# A helical minibinder against phosphoglycolate phosphatase

A methionine on a β-strand marks this site on phosphoglycolate phosphatase from Pseudomonadota. Beside it runs a helix bearing both hydrophobic and charged side chains.

Target sequence: MNNSDAPRFADRLPSFLDAIIFDFDGVLAESVDVKTRAFAALYQEAGPDVVGQVIAHHEAHGGVSRFDKIRHYHAAFLGTPLTDDEVTRWADRFGGLVEDAVAQAPEVPGAGALLAFLKDRLPLFIVSGTPEIELLRILQRRNMTSFFAEMRGSPAKKAALTADILVRHQLEAGRVLFIGDATTDFEAACQAGCLFLGRVPAGASSPFPAGVAVVPDLVALPGVLKPCLKP

Starting binder: QSRLKRETIRLIEKTVKILNRLMEIVDEDDKEFQRRIMDLRSAAYKAFRIVNSDVEEAARIIKEVYKKAKVLQREVYRKYPDRAS

Co-folded model of the target and the binder:
């Protein structure tokens, strides 16, 4: 089923866009469920039964810290309780695996072509919930850094980062497009007064209010955006 | 080039970490410090944008930005001593 609003969204665009802000995960990279993949990799040498138990527990306990999870998995599933120093070392390895998994994730269809099309036509930005240092490493490993004027992440909130970008780059919010996949993206765009386009994978339910334009991927966007770009 | 690139990226990360901490310390309405922190972050991003294509220029840029970030850090800690860590 095609849930693309790309043709109708073009009618909402100004004569010219001044900038585009992207979320990263789920917008430029297919990096949803990264923590699940990282836990699977962390415990891979313990065998498929332990990995299965780790994945099941992780998915059932979304609010539990990686430190408590690692302590639990070693004690309960491996029978090898860890010291605090050992938990820290395993947590550091987990953080590296998260970064590796996101760095290796496939692009959202059309992301690379869109960025290449937009390069040097207008400033592009990333605003992500990913910790900023981790985001920078991921983008370097993916060879994506040259596309963006700024690559911003947590702990700062997306709304604050968006407002900061608008002020520092002297951008009029009504000429800025925010492309995101989460309600935090939509909220940041609304608070700043930016235009918003949601990415919702084909077959998935939109998390956005009725009337919010969505696309299944970025494939159609060069054609949609071209009339709004300087020649 | 591999060692210089790793060292350059490491210094960029260190510099961004300093600037992020300073942003947390400085009051939201302290516009002068806010501006100076954001200007240095922009320069660190410039170094990061080119590190894969011109590591020597990226290294030159981030060395200067880091020095300025350390100066700014001392000024912020002087104004906000109860928040310095």
């Amino acid at each position: 089923m095609n849930n693309s609003d790309a043709p109708r969204f073009a009618d909402r665009l100004p004569s010219f866009l001044d900038a585009i802000i992207f979320d990263f995960d789920g917008v430029l990279a297919e990096s949803v469920d990264v923590k699940t993949r990282a836990f699977a990799a962390l415990y891979q040498e313990a065998g498929p039964d332990v990995v299965g138990q780790v994945i099941a527990h992780h998915e059932a306990h979304g609010g539990v810290s990686r430190f408590d999870k690692i302590r639990h998995y070693h004690a309960a599933f491996l029978g090898t309780p860890l010291t605090d120093d050992e938990v820290t070392r395993w947590a550091d390895r987990f953080g590296g695996l998260v970064e590796d998994a996101v760095a290796q994730a496939p692009e959202v269809p059309g992301a690379g072509a869109l960025l290449a099309f937009l390069k040097d036509r207008l400033p592009l930005f990333i605003v992500s919930g990913t910790p900023e240092i981790e985001l920078l490493r991921i983008l370097q490993r993916r060879n994506m850094t040259s596309f963006f004027a700024e690559m911003r992440g947590s702990p700062a909130k997306k709304a604050a980062l968006t407002a900061d970008i608008l002020v520092r780059h002297q951008l009029e919010a009504g000429r800025v497009l925010f492309i995101g996949d989460a309600t935090t993206d939509f909220e940041a765009a609304c608070q700043a007064g930016c235009l918003f386009l949601g990415r919702v994978p084909a077959g998935a339910s939109s998390p956005f209010p009725a009337g919010v334009a969505v696309v299944p991927d970025l494939v159609a966007l060069p054609g949609v955006l071209k009339p709004c770009l300087k020649p | 080039q591999s060692r210089l690139k790793r060292e350059t990226i490491r210094l960029i990360e260190k510099t961004v970490k300093i600037l992020n901490r300073l942003m947390e310390i400085v009051d939201e309405d302290d516009k002068e410090f806010q501006r100076r922190i954001m200007d240095l972050r922009s320069a660190a991003y410039k170094a990061f944008r080119i590190v894969n294509s011109d590591v020597e220029e990226a290294a030159r840029i981030i060395k200067e930005v880091y020095k300025k970030a350390k100066v700014l850090q001392r000024e912020v800690y002087r104004k906000y001593p109860d928040r310095a860590s």

All structures and outcomes here are computed, with each verdict resting on a modelled interface and not on an experiment.

At the start, the binder's helix 1 lays Ile9, Glu13 and Val16 along the target helix carrying Ile133, Leu136, Arg137 and Gln140. From binder helix 2, Tyr45 and Phe48 meet the target's methionine, Met151, while Arg49 and Asn52 reach the adjoining loop region. Each step makes one mutation in the parent sequence, meaning the best design so far, and is judged against it.

## Step 1: F48S

With F48S, in helix 2, the binder is predicted to bind more weakly. Phe48 rests among the target's Leu136, Gln140, Thr145 and Met151, and its backbone hydrogen-bonds to Thr145. Serine is probably too small and polar to cover this largely hydrophobic patch, although the variant cannot be placed reliably enough to confirm that.

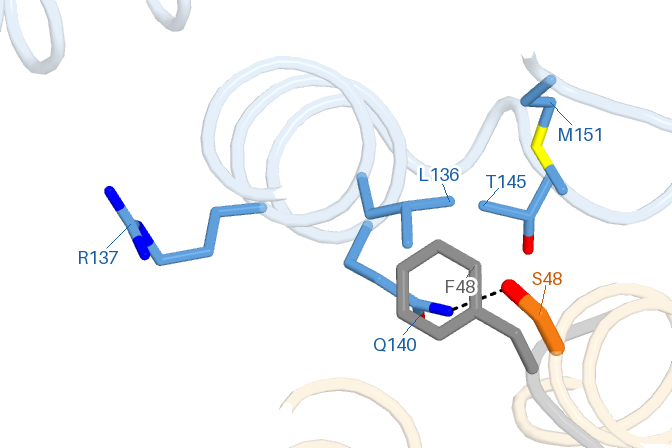
F48S, with the old side chain in gray, the new one in orange, and target residues including Leu136, Gln140, Thr145 and Met151 in blue. Dashes in these pictures mark polar contacts in a single prediction; the discussion ignores those that don't recur across predictions.

## Step 2: R49F

Predicted affinity is far lower after R49F. In the parent sequence, this helix 2 arginine lies against the target's loop residues Phe148 and Ala149. The variant has no dependable docked position; a rigid ring may be a poor substitute for a long, flexible chain with a polar tip.

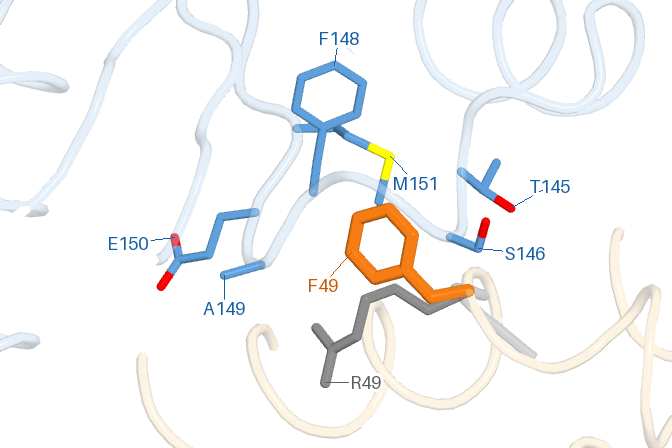
R49F, overlaid on the parent's pose, near target Ser146, Phe148 and Ala149.

## Step 3: F48L

The F48L variant is expected to be a weaker binder. Leucine keeps the position hydrophobic, but the model is unsure where the binder sits. Fitting against the target's Leu136 and Met151 seems to depend on shape as well as hydrophobicity. The starting design remains the parent sequence.

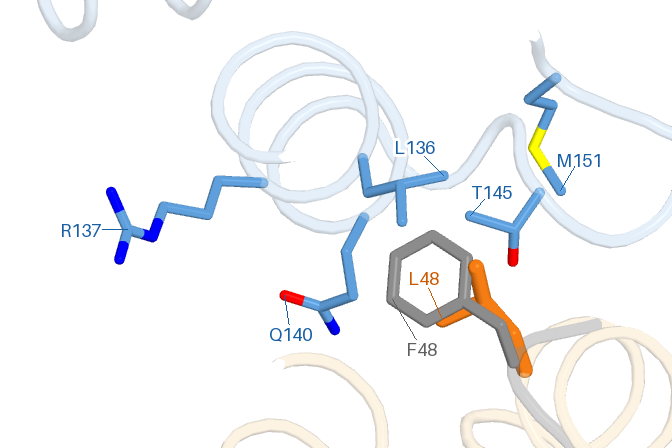
F48L beside target Leu136, Gln140, Thr145 and Met151.

## Step 4: R41K

R41K, in helix 2, raises predicted affinity and is carried forward. The binder's Arg41 sits near the target's Arg152, another positive charge. Lys41 still has that neighbour, but it also forms a salt bridge with target Glu132, which plausibly offsets the repulsion.

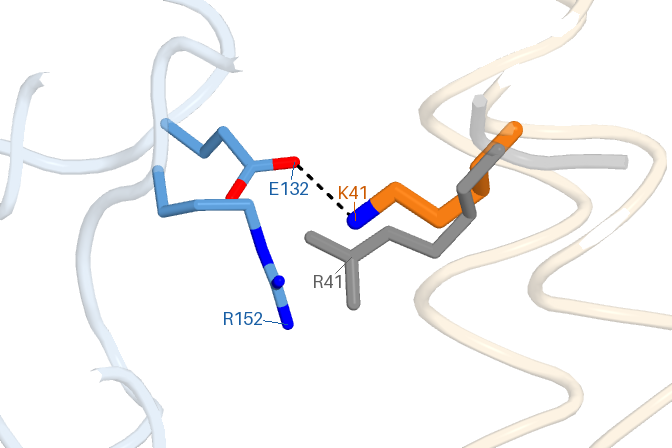
R41K with target Glu132 and Arg152.

## Step 5: Q1M

The binder carrying Q1M is predicted to bind more tightly and becomes the parent sequence. Gln1, in the N-terminal loop, has no consistent contact with the target, and Met1 only grazes target Gln140. So faint a contact does little to explain the gain.

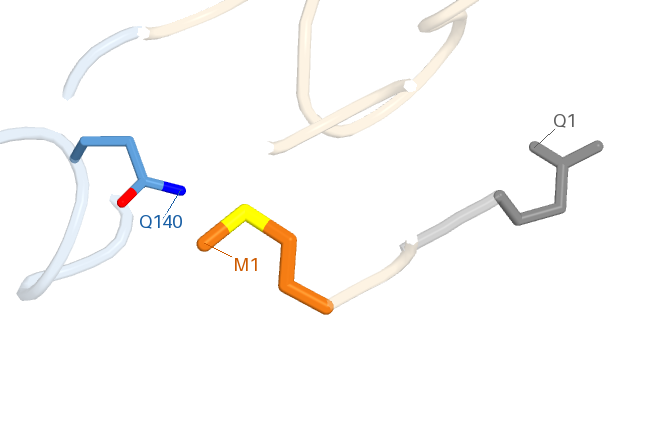
Q1M near target Gln140, with the previous binder superimposed on the new pose.

## Step 6: K41Q

K41Q gives what is expected to be a much weaker binder, so Lys41 stays. Neutral glutamine would avoid repelling the target's Arg152, but it cannot form the salt bridge to Glu132. No trustworthy pose emerges, yet the comparison of arginine, lysine and glutamine suggests that making this bridge matters more than relieving the repulsion.

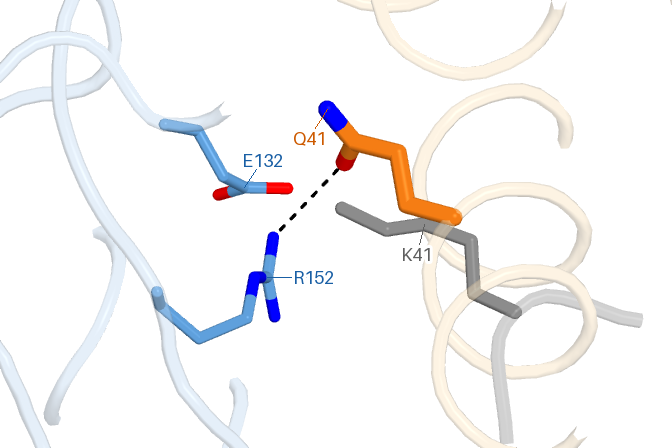
K41Q alongside target Glu132 and Arg152.

## Step 7: R49L

After R49L, the design is predicted to bind far more weakly. Arg49 now lies against the target's Ser146, Phe148 and Ala149 and hydrogen-bonds to the Ala149 backbone. A leucine side chain cannot donate such a bond, a likely cost, though the variant's placement is too uncertain to show its contacts.

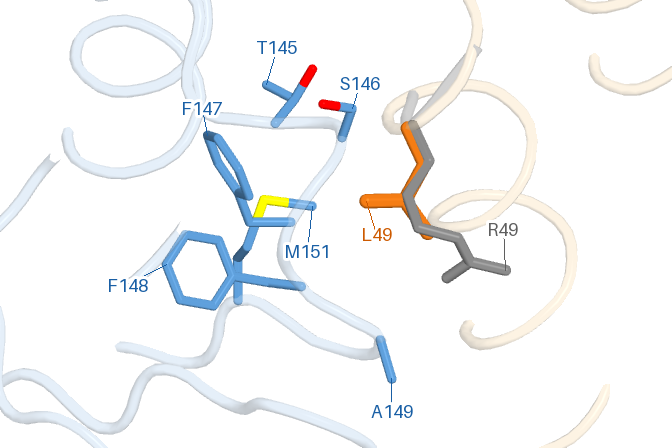
R49L, mapped onto the parent's pose, with target Ser146, Phe148 and Ala149.

## Step 8: R49Q

R49Q lowers predicted affinity sharply. Gln49 touches the target's Phe148 and hydrogen-bonds to its backbone, but lacks arginine's contacts with Ser146 and Ala149. Polarity alone appears insufficient: arginine's reach, its charge or both may be needed along this loop.

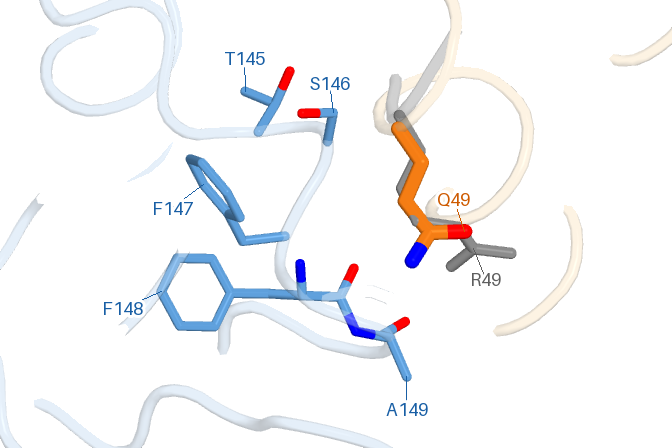
R49Q against the target stretch from Thr145 to Ala149.

## Step 9: I9L

With I9L, in helix 1, predicted affinity is far higher, and the mutation joins the parent sequence. Both isomers lean on the target's Gln140. Elsewhere, binder Glu13 stops packing against target Arg137, binder Arg49 stops packing against target Phe148, and binder Asn52 loses its hydrogen bond to target Asn143. These changes do not explain the improvement. Leucine generally suits a helix better than β-branched isoleucine, which may contribute.

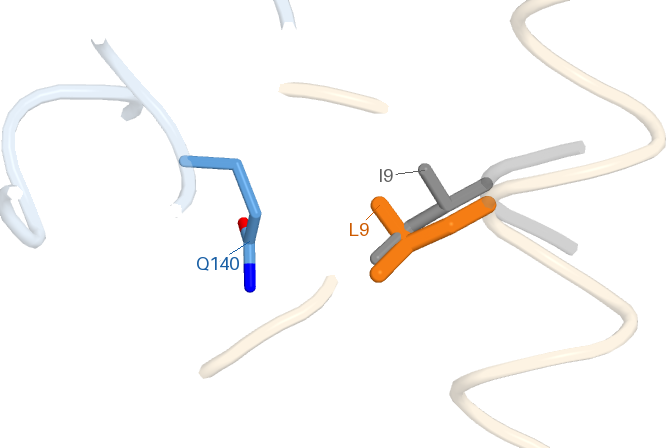
I9L next to target Gln140.

## Step 10: F48Y

The F48Y variant is predicted to bind much more weakly. Tyr48 keeps the contact with the target's Leu136 and the backbone hydrogen bond to Thr145, but no longer nestles against Gln140, Thr145 or Met151. The added hydroxyl may be hard to accommodate, shifting the ring off the patch.

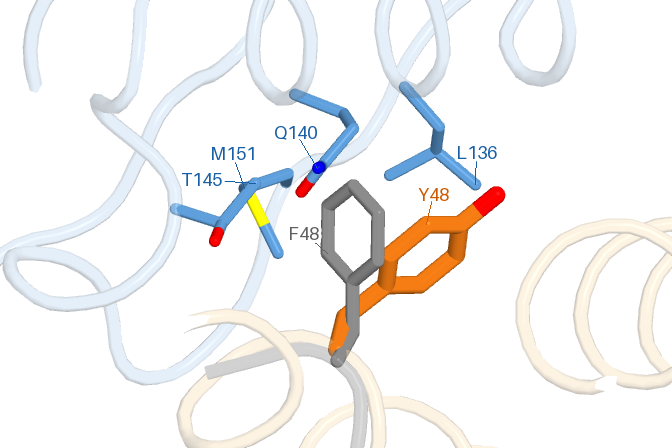
F48Y among target Leu136, Gln140, Thr145 and Met151.

## Step 11: R49Y

A far weaker binder is expected from R49Y. In the current parent sequence, Arg49 contacts the target's Ser146 and hydrogen-bonds to the backbones of Phe148 and Ala149. The model finds no convincing arrangement for the variant. Tyrosine, despite its hydroxyl, presumably cannot reproduce the way a guanidinium group engages that backbone.

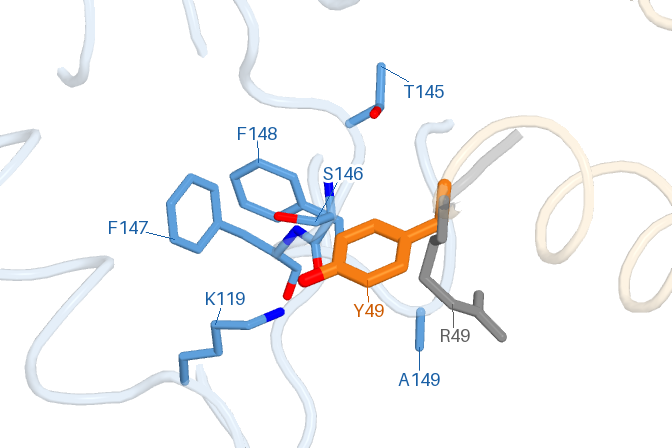
R49Y, superimposed on the parent's pose, near target Thr145, Ser146, Phe148 and Ala149.

## Step 12: Y45N

Predicted affinity falls steeply with Y45N, in helix 2. Like tyrosine, Asn45 lies along the target strand at Glu150, Met151 and Arg152 and bonds to the Met151 backbone, but it lacks the hydrogen bond to Glu132.

The changes spread further. Binder Leu9, Val16 and Asn20 lose their respective contacts with target Gln140, Leu136 and Glu132. Asn20 instead meets target Pro155, and binder Met38 picks up target Ala160 and Leu161. This suggests that without the large ring, the binder shifts at the expense of helix 1.

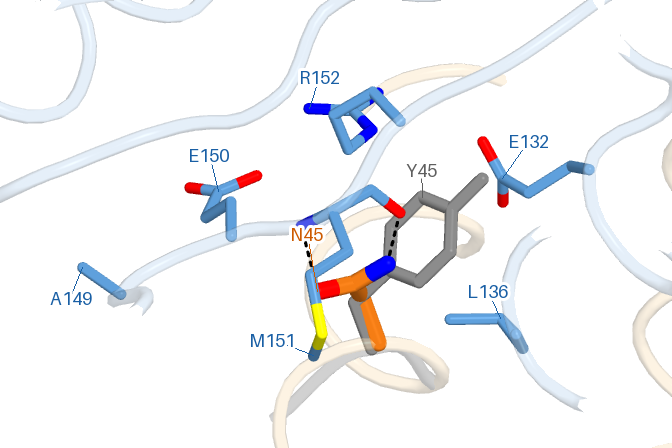
Y45N with target Glu132, Glu150, Met151 and Arg152, the previous binder overlaid on the new pose.

## Step 13: F48I

F48I leaves predicted affinity essentially unchanged, and the parent sequence keeps Phe48. Ile48 retains the contacts with the target's Leu136 and Thr145 while giving up Gln140 and Met151. Meanwhile, binder Asn52 regains its hydrogen bond to target Asn143, perhaps compensating. Leucine was tried here in an earlier parent sequence, so the difference between the isomers could reflect either shape or background.

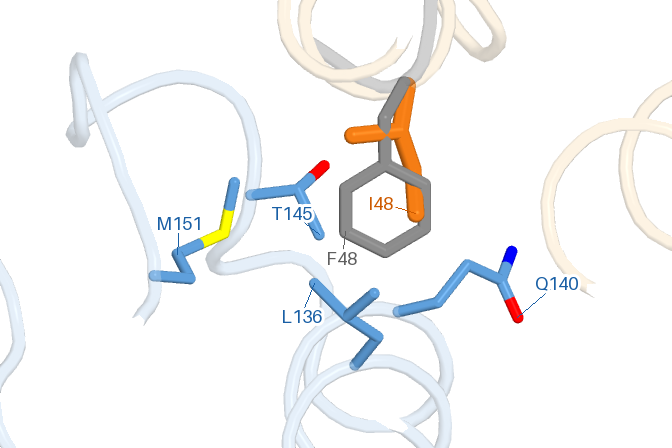
F48I facing target Leu136, Gln140, Thr145 and Met151.

## Step 14: K5L

K5L, early in helix 1, is expected to make a stronger binder and is kept. Lysine and leucine both merely brush the target's Gln140. The new hydrogen bonds arise on binder helix 2: Arg49's backbone bonds to target Thr145, and Asn52 bonds to target Asn143 and the Gln140 backbone. The benefit may therefore be indirect, through a small adjustment in how the helices sit.

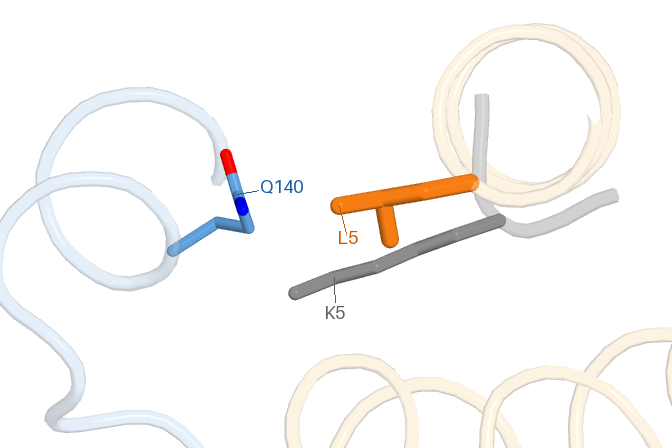
K5L near target Gln140.

## Step 15: V16L

With V16L, the design is predicted to bind more weakly. Val16, in helix 1, fits against the target's Ile133 and Leu136, whereas Leu16 makes only glancing contact with Leu136. The longer side chain yields less packing, which suggests that this spot suits a compact residue.

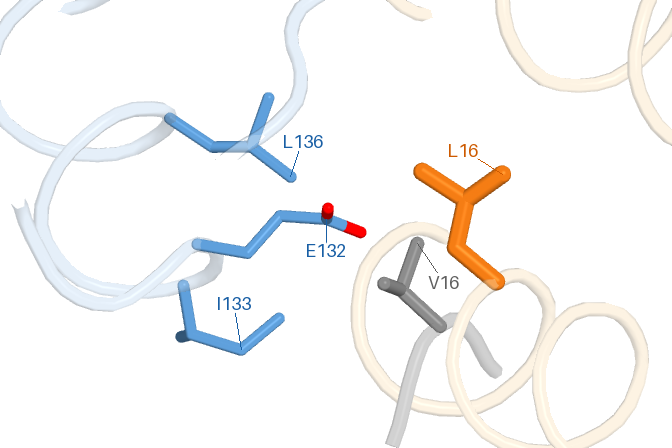
V16L beside target Glu132, Ile133 and Leu136.

## Step 16: Y45H

Predicted affinity is lower for Y45H, so Tyr45 is retained. His45 still lies against the target's Glu150 and Met151 but loses the hydrogen bond to the Met151 backbone. Binder Arg49 also stops packing against target Thr145 and Ser146. As with asparagine, a smaller residue seems to keep hold of the strand while unsettling contacts elsewhere.

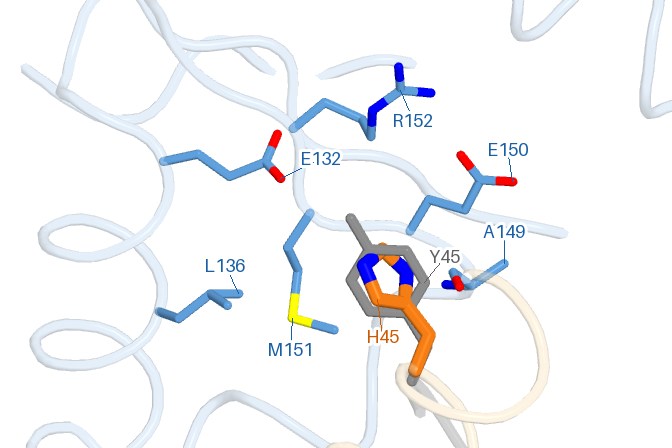
Y45H with target Glu132, Glu150, Met151 and Arg152.

## The resulting design

The best design is the one from step 14, carrying Q1M, K5L, I9L and R41K. It is predicted to bind far more tightly than the start, and its interface is modelled with confidence.

Final binder: MSRLLRETLRLIEKTVKILNRLMEIVDEDDKEFQRRIMDLKSAAYKAFRIVNSDVEEAARIIKEVYKKAKVLQREVYRKYPDRAS

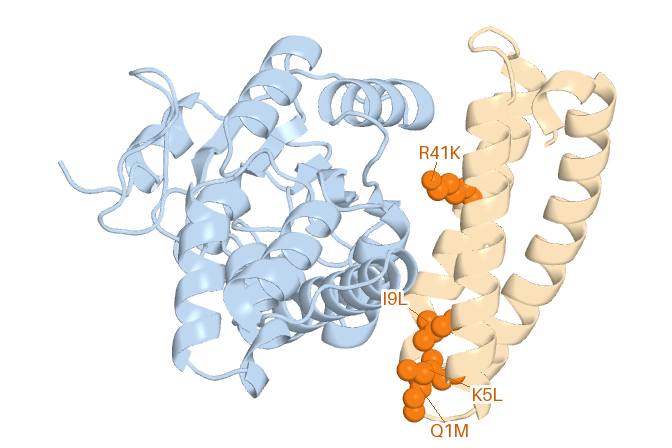
The whole final complex, with the target in pale blue, the binder in pale orange and the side chains that differ from the start as orange spheres.

## What the predictions favor

On binder helix 2, the predictions favor phenylalanine at 48 over the target's Leu136 and Met151, with isoleucine a comparable option in the one background tried. They favor tyrosine at 45 along the target strand, arginine at 49 to bond with the backbone of target Phe148 and Ala149, and lysine at 41 to pair with target Glu132. Binder Asn52, never varied, adds hydrogen bonds to target Gln140 and Asn143.

On helix 1, compact Val16 suits the target's Ile133 and Leu136, next to an untested salt bridge from binder Glu13 to target Arg137. Leucines at 5 and 9 and methionine at the N-terminus are also preferred, though their own contacts do not show why.

The substitutions to avoid, by these predictions, are serine, leucine or tyrosine at 48, smaller polar residues at 45, glutamine or arginine at 41, and leucine at 16. Position 49 looks the least forgiving: the aromatic, aliphatic and neutral polar replacements tried for its arginine all give far lower predicted affinity.